# Side-chain requirements of a minibinder against CheW

The target is CheW from Alicyclobacillus, an adaptor protein of bacterial chemotaxis. The binding site combines hydrophobic strand residues with neighbouring loops and the edge of a helix. Every structure and binding outcome described here comes from computation, and none has been measured.

Target sequence: MAEQQIVVFSLAGEKYGVPVAQVESIERVMEITRVPRTLPFIKGVVNLRGQVVPVIDLRERFQFEAAEYTEDTRMVVVRVDDMVVGVVVDSVHDVRTIDSDAVEEPPSMVGGMHAAYLNGVYRSGEDLLVLVNLPKVLSEAEAKQLQEAELAVHGE

Starting binder, 66 residues in three helices: HNNFYLSDEELEILLLGVVRAFNKRGKSFEEFEQLLRDVETGKVSLEEVYQEYKDDYEEVKRRYFQ

Modelled complex:
Amino acid sequence: MAEQQIVVFSLAGEKYGVPVAQVESIERVMEITRVPRTLPFIKGVVNLRGQVVPVIDLRERFQFEAAEYTEDTRMVVVRVDDMVVGVVVDSVHDVRTIDSDAVEEPPSMVGGMHAAYLNGVYRSGEDLLVLVNLPKVLSEAEAKQLQEAELAVHGE
Amino acid sequence: HNNFYLSDEELEILLLGVVRAFNKRGKSFEEFEQLLRDVETGKVSLEEVYQEYKDDYEEVKRRYFQ
């Protein structure tokens, strides 16, 4: 299929996208119940209409500078198979239709995010949309492996 | 008591496994909060949680952590 719809959001001044098919809802940030002894990027859980939804802080996950929530802050609720997670983003802009055949392979780093977390990049006028593979952001093992590879090529 | 220990990553997998099980079985958020409190206060051990949710733990580990 050549056309794909994506939800476009901002994180740390850059525009990102995830497939609409993965997005269950977009919510205002709600009260997060902390879960002790979790990884730093797991903020806790929320009650989304009776459903337990773990909350991921993408800034923490990608080691961006921390930022306080604003009235623009949103939680994008993502479903992959039977896993549902909420990802906190700086803002959500719109839904865009893109040409899947025009998606380019990401460089090794885009917006401070390692290419292993990406499905690609898409040029839309002057915007560069970074397409995120949200299922891959759950695993600390992948993040640790990428971090170790970066240390091995220190000075690049 | 047995030497039951989970690393931080194993705790993440367990959390996601329990969440998966709760949502699949239709358990309420209030029950999840109570489970968290019971674990925190020692009323339920981490080993008991692991044994109850082991199948979901292994499925999450298989799908997302390997």

Binder helix 1 runs across target L39, V35, P54 and V52, helix 2 meets target V35 and V45, and helix 3 reaches the loop around target D82. Each mutant is made from the baseline, the best design so far, and compared with it.

## The hydrophobic face around target V52

The F32Y mutant ranks far lower than the starting design. Binder F32 rests on target V45 and V52, whereas with tyrosine no reliable binding pose emerges. The added hydroxyl probably finds neither room nor a polar partner among these valines.

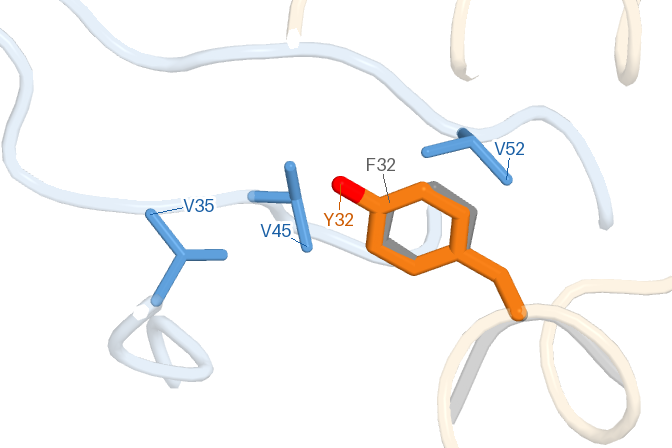
F32Y beside target V35, V45 and V52, with the old side chain gray, the new one orange and target residues blue. Only one of the repeated predictions is pictured each time, with dashes for its possible hydrogen bonds; only those that persist from model to model count as bonds in the text.

V19I with K27Y is expected to be a stronger binder and becomes the baseline. I19 keeps the valine's contacts with target V52 and P54, while position 27 only grazes target G50 before and after. Isoleucine's extra carbon may fill the interface better, although neither replacement is tested alone.

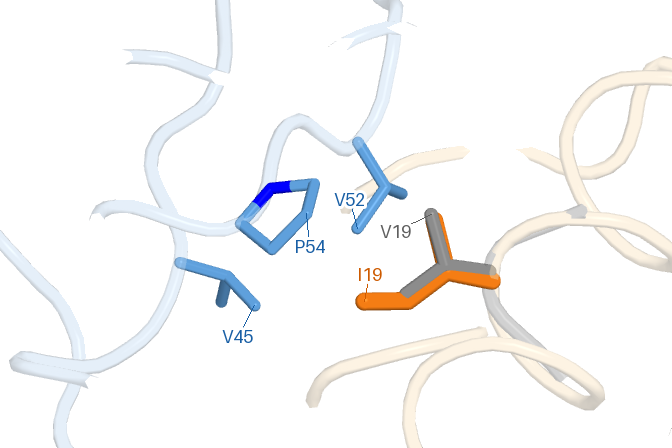
V19I with target V45, V52 and P54.

L36I ranks about level with the baseline and is not kept. The leucine's packing against target V35 gives way to light contact with V35 and P36, and binder L15 loses target I42. The position appears to tolerate this change of branching.

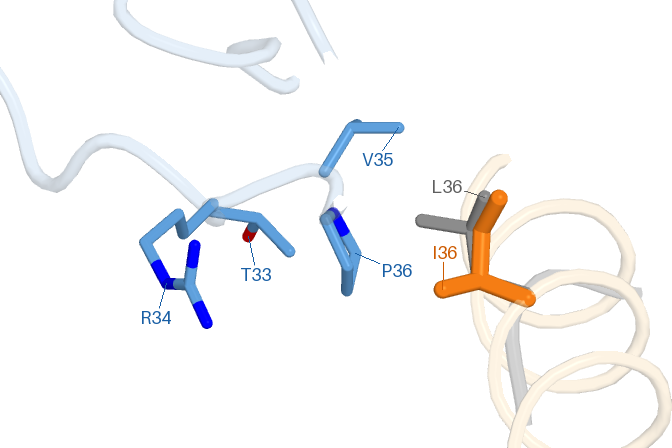
L36I with target T33, R34, V35 and P36.

## The flanking loops and helix edge

Combining D8H, L46S, R63H and Q66N gives a mutant that ranks lower. H8 lies against target L39 as the aspartate does, S46 gives up a marginal contact with target R37, and position 66 remains uninvolved. H63 loses the arginine's salt bridges to target D81 and D82, a plausible cost since histidine is shorter and mostly neutral.

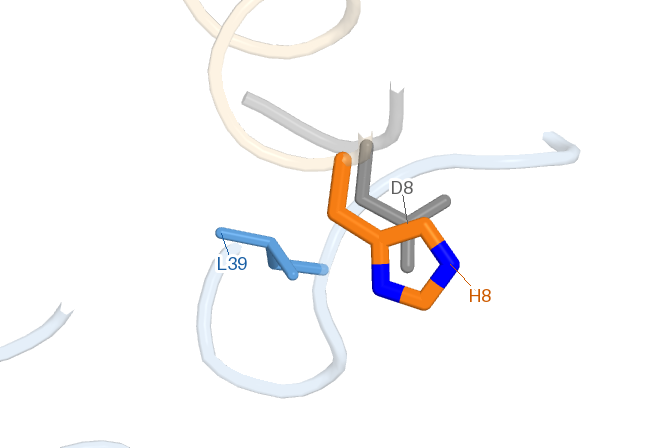
D8H next to target L39.

E9R is expected to be a stronger binder and is carried forward. The glutamate only brushes target S139, E140 and A141, whereas the arginine donates a hydrogen bond to the backbone of S139. Reversing the charge near an acidic stretch may also help, even though binder L11 loses its packing on target R37 and binder V60 on target M83.

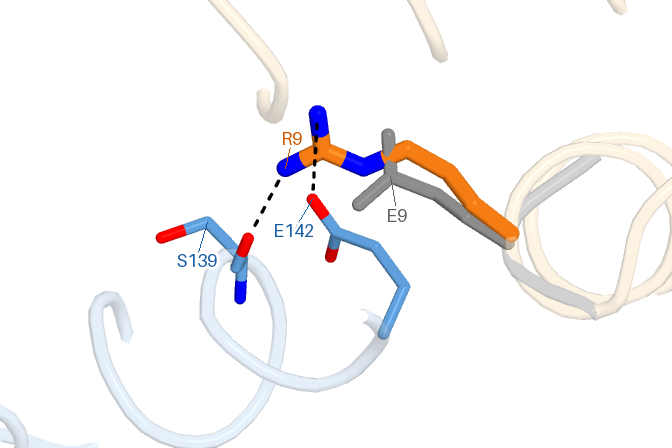
E9R with target S139 and E142, the old binder overlaid on the new pose.

The same charge reversal one turn along, E12R, ranks lower. R12 retains contact with target L39, F41 and I42 and adds a salt bridge to target E140, while binder L11 and N23 gain packing. However, binder R9 and Y64 lose hydrogen bonds to the target backbone, and these losses may outweigh the new ion pair.

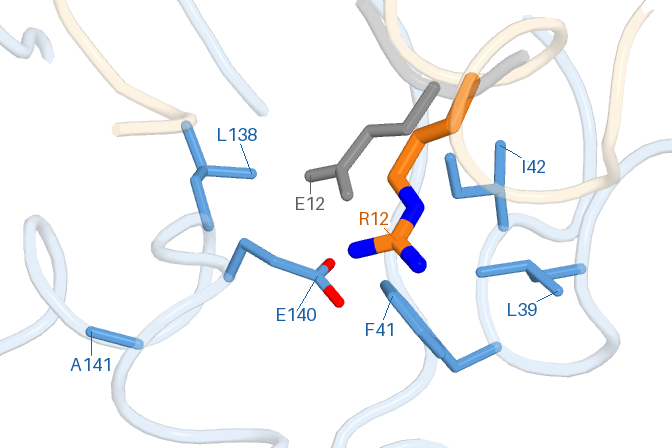
E12R among target L39, F41, I42 and E140.

With R20L and E33Q, the design is expected to be a much weaker binder. L20 touches target D82 and M83 but cannot reproduce the arginine's salt bridge to D82, and position 33 stays in light contact with target T33. The pose shifts and R9 loses its hydrogen bond. The missing charge pair is the likelier cause, though it is not isolated.

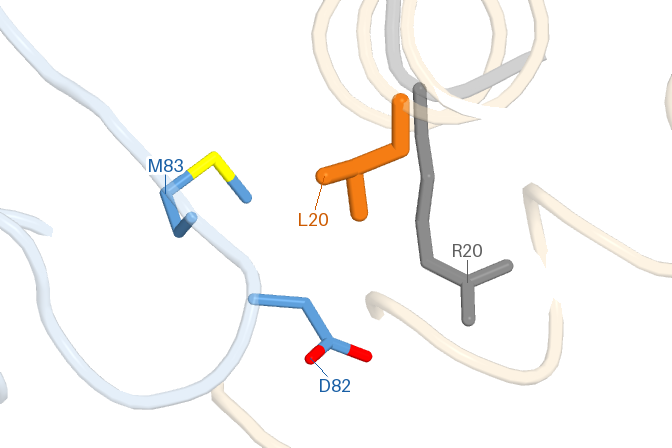
R20L with target D82 and M83.

A mutant carrying E12K, L46H, R63L and Y64F ranks lower. K12 keeps target L39 and I42 but not F41, and position 46 still skims target R37. L63 trades a salt bridge with target D82 for packing on D81, while F64 lacks the tyrosine's hydrogen bonds to target D82 and M83. Binder D8 gains a salt bridge to target R37, but R9 loses its bond. Removing polar partners from the acidic loop plausibly contributes to the decline.

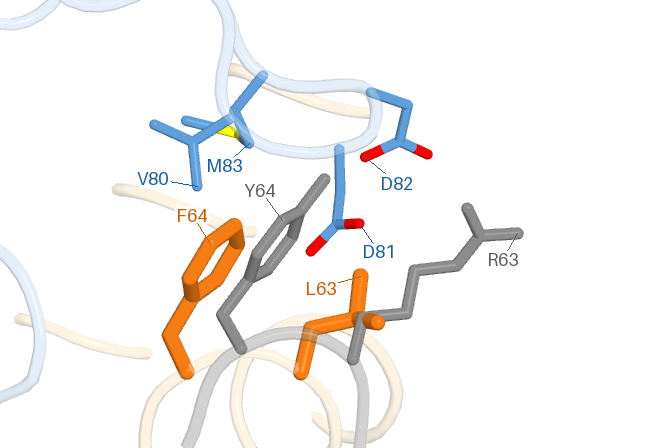
Y64F and R63L against target V80, D81, D82 and M83.

## The central strands and their surroundings

Together, Y5L, I19L, E40D and F65Y rank far lower. The mutant has no dependable pose, so its contacts cannot be read. In the baseline, Y5 has no lasting contact, I19 sits on target V52 and P54, E40 on target P36, and F65 on target L138 and S139. Altered shape at either hydrophobic contact could be responsible.

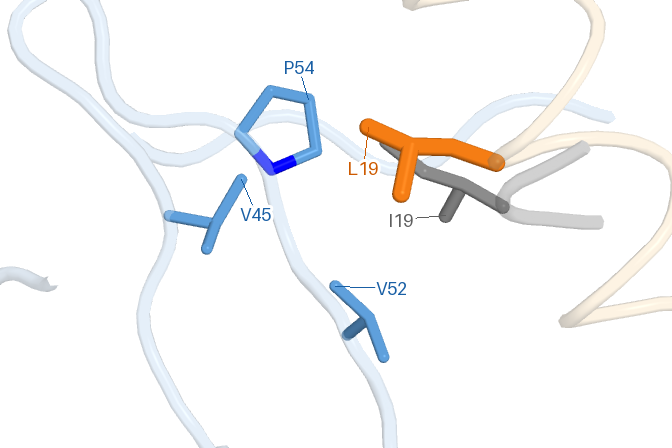
I19L with target V45, V52 and P54.

S7D with V39I is expected to be a weaker binder. Neither binder position touches the target consistently, before or after. The hydrogen bond from R9 to target S139 disappears, but the contacts do not explain why.

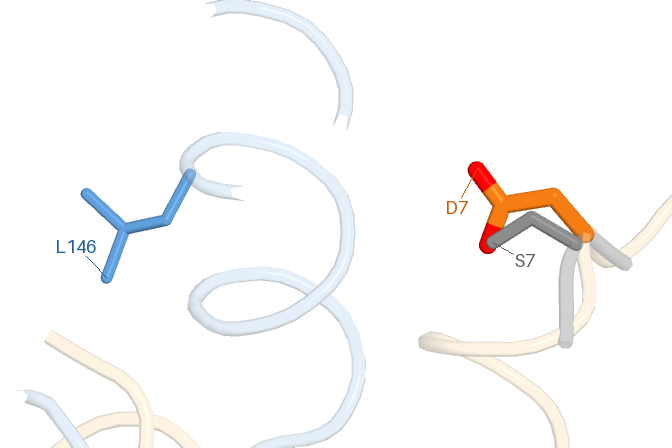
S7D and target L146.

N23D also ranks lower. The asparagine lies against target V52 and hydrogen-bonds to its backbone, whereas the aspartate merely grazes target Q51. A carboxylate cannot donate a hydrogen bond, which may explain the loss. Binder residues 6 to 8 form new polar contacts with target R37, but R9, L36 and Y64 each give up an interaction.

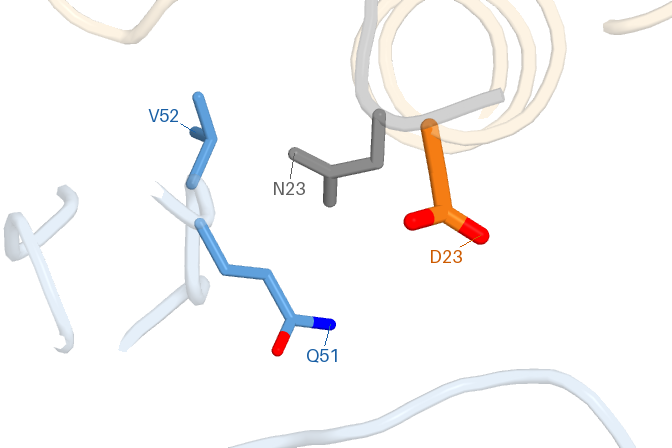
N23D with target Q51 and V52.

The mutant with E12L, G17A, E40D and E48Q ranks higher, and all four replacements enter the baseline. L12 packs against target L39 and I42, though no longer F41, and puts a nonpolar side chain on a nonpolar patch. D40 keeps the contact with target P36, and binder N23 gains packing on target Q51. Positions 17 and 48 make no stable target contact, although alanine may steady helix 1. The credit cannot be divided among them.

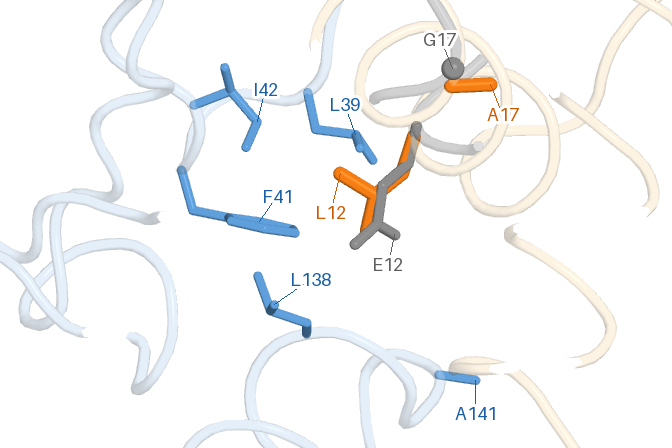
E12L and G17A, with target L39, F41, I42, L138 and A141.

F29L with D40N is expected to be a much weaker binder. No credible pose remains. In the baseline, the F29 ring spans target V45, V46, N47 and V52, while D40 touches target P36. Leucine may be too small to cover the ring's broad footprint.

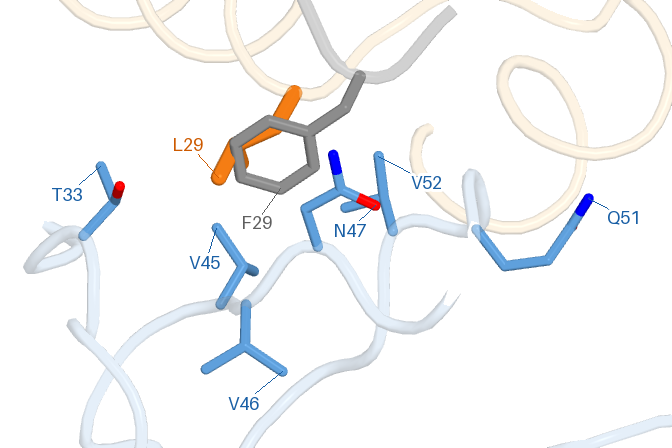
F29L with target V45, V46, N47 and V52.

Pairing N23L with Y64H ranks far lower. L23 retains target Q51 but loses both the packing and the backbone hydrogen bond at V52. H64 still touches target D81 and M83 and bonds to the D82 side chain, but no longer to its backbone, and binder R63 loses its salt bridge to D81. Either missing backbone bond could matter.

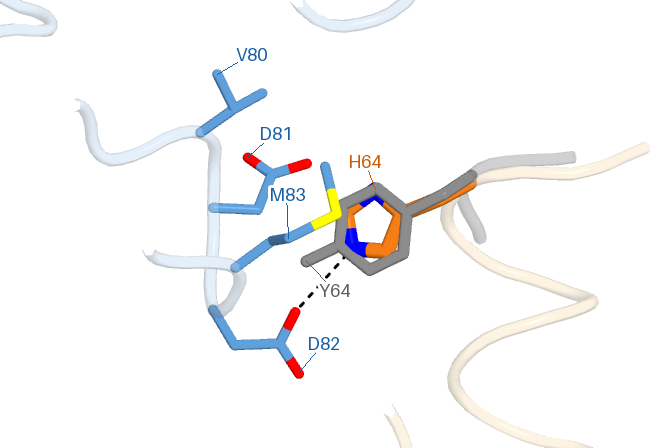
Y64H with target V80, D81, D82 and M83.

I19L with N23S likewise ranks far lower. L19 still meets target V52 and P54, but binder L16 comes away from P54. S23 only brushes target Q51 and seems too short to reach the V52 backbone. Aspartate, leucine and serine thus all forfeit the asparagine's hydrogen bond.

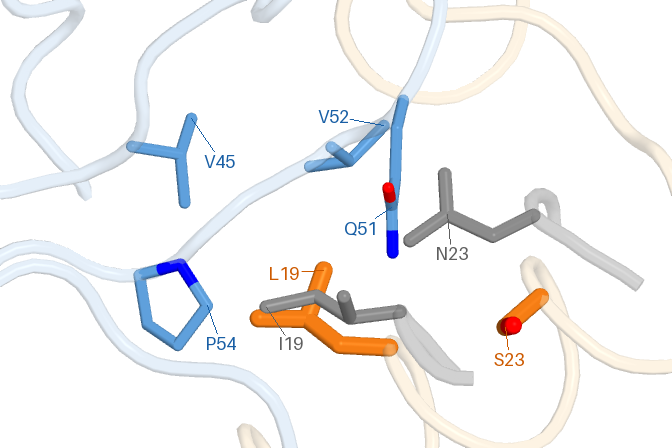
I19L and N23S with target V45, Q51, V52 and P54.

The L11A and F29L mutant is expected to be a much weaker binder, and it cannot be placed reliably on the target. Baseline L11 makes only slight contact with target R37, against the extensive packing of F29. Both mutants containing F29L lose their pose, which points toward the ring without proving its role.

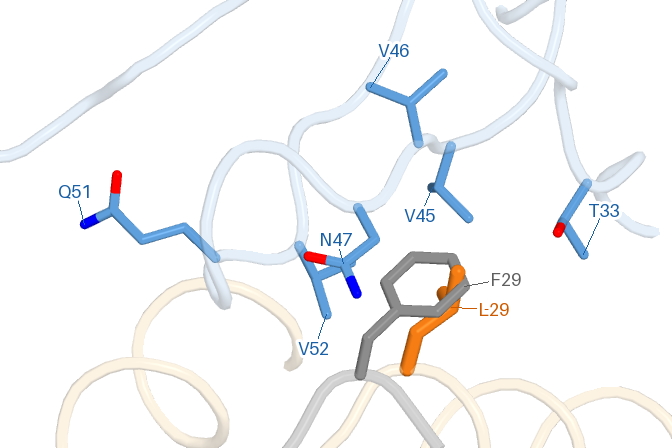
F29L beside target T33, V45, N47 and V52.

## Contacts across the breadth of the site

D8T, I19L, R63P and F65Y together rank far lower. With no trustworthy pose, the fate of the baseline contacts is unclear: D8 with target L39, I19 with target V52 and P54, R63 with target D81 and D82, and F65 with target L138. Proline cannot form the salt bridges and may distort helix 3. I19L again accompanies a large drop, but never occurs alone.

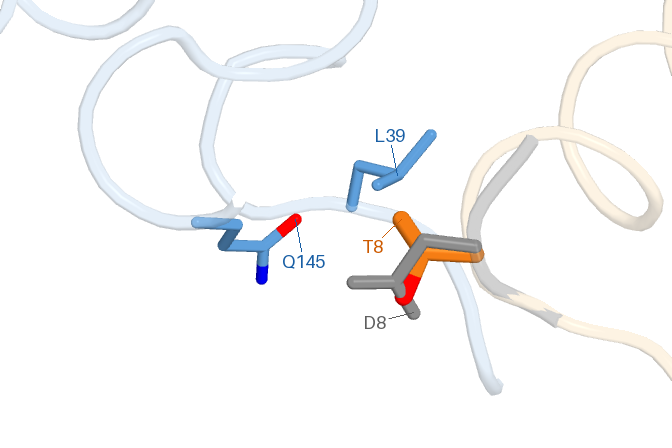
D8T with target L39 and Q145, the mutant overlaid on the earlier design's pose.

On its own, F65T is expected to be a weaker binder. The phenylalanine rests on target L138, which threonine does not reach. Binder Y64 takes up contact with L138, but it and R63 lose hold of target D81, and binder L16 leaves target P54. The terminal ring may therefore help seat its neighbours.

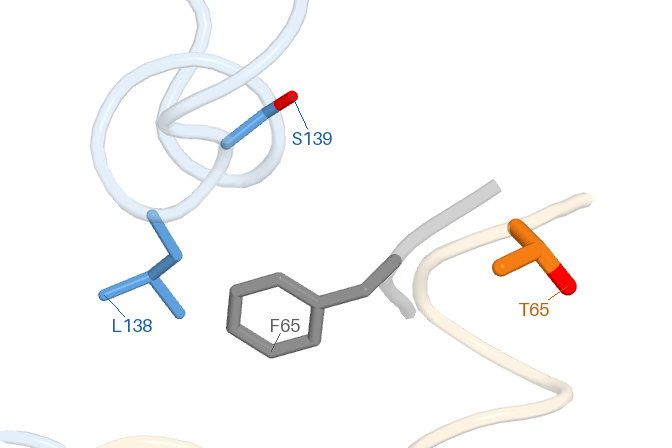
F65T with target L138 and S139.

Combining L11D, I19Y, E33L and L36I ranks far lower and leaves no convincing pose. In the baseline, L11 grazes target R37, E33 hydrogen-bonds to target T33, and L36 packs on target V35 and P36. L36I alone is neutral in an earlier baseline, so suspicion falls on the others, particularly a bulky tyrosine where I19 fits against target V52 and P54.

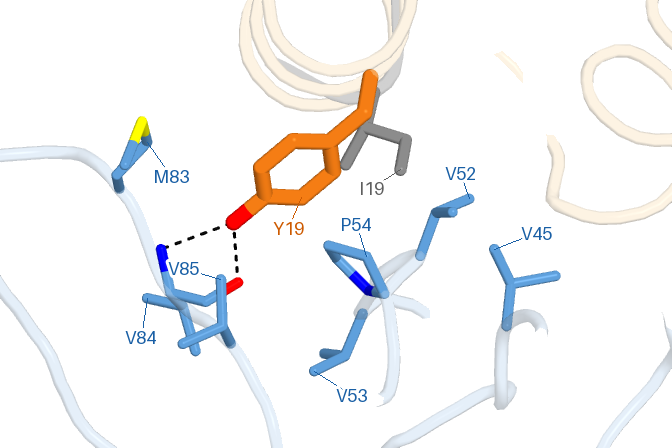
I19Y among target V45, V52, P54 and M83.

## What the target asks of a binder

The best design carries E9R, E12L, G17A, V19I, K27Y, E40D and E48Q. It is expected to be a much stronger binder than the starting design, and its interface is modelled with confidence.

Final sequence: HNNFYLSDRELLILLLAVIRAFNKRGYSFEEFEQLLRDVDTGKVSLEQVYQEYKDDYEEVKRRYFQ

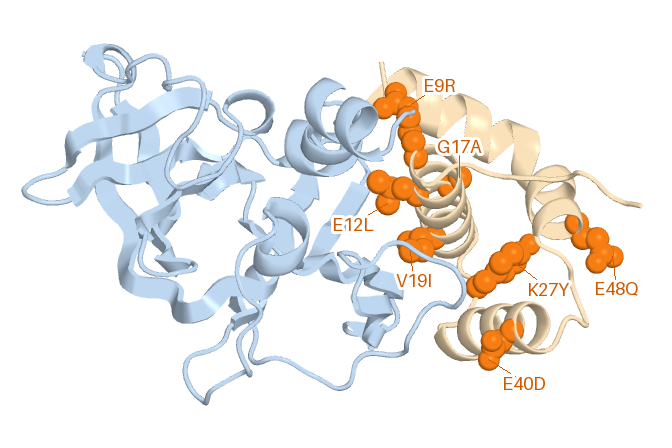
The final complex, with the target pale blue, the binder pale orange and side chains that differ from the start as orange spheres.

The predictions favor a closely fitted hydrophobic centre: binder F29 and F32 on target V45 and V52, I19 on target V52 and P54, and the unvaried L15 and L16 on target V35, P54 and M83. At the margins they favor F65 against target L138 and, less certainly, L12 against target L39 and I42.

Around this centre, the favored polar groups are binder N23 for the backbone of target V52, R20 and R63 for the acidic target D81 and D82, and Y64 for hydrogen bonds to D82. Binder K24 also pairs with D82 in the final model. Arginine is preferred to glutamate at binder position 9, although its bond to target S139 comes and goes.

The predictions argue against tyrosine at binder position 32, a positive charge at 12, a small side chain at 65 and loss of the amide at 23. On evidence from combined replacements only, they also discourage leucine at 29, leucine or tyrosine at 19, and removal of the arginines facing the acidic loop.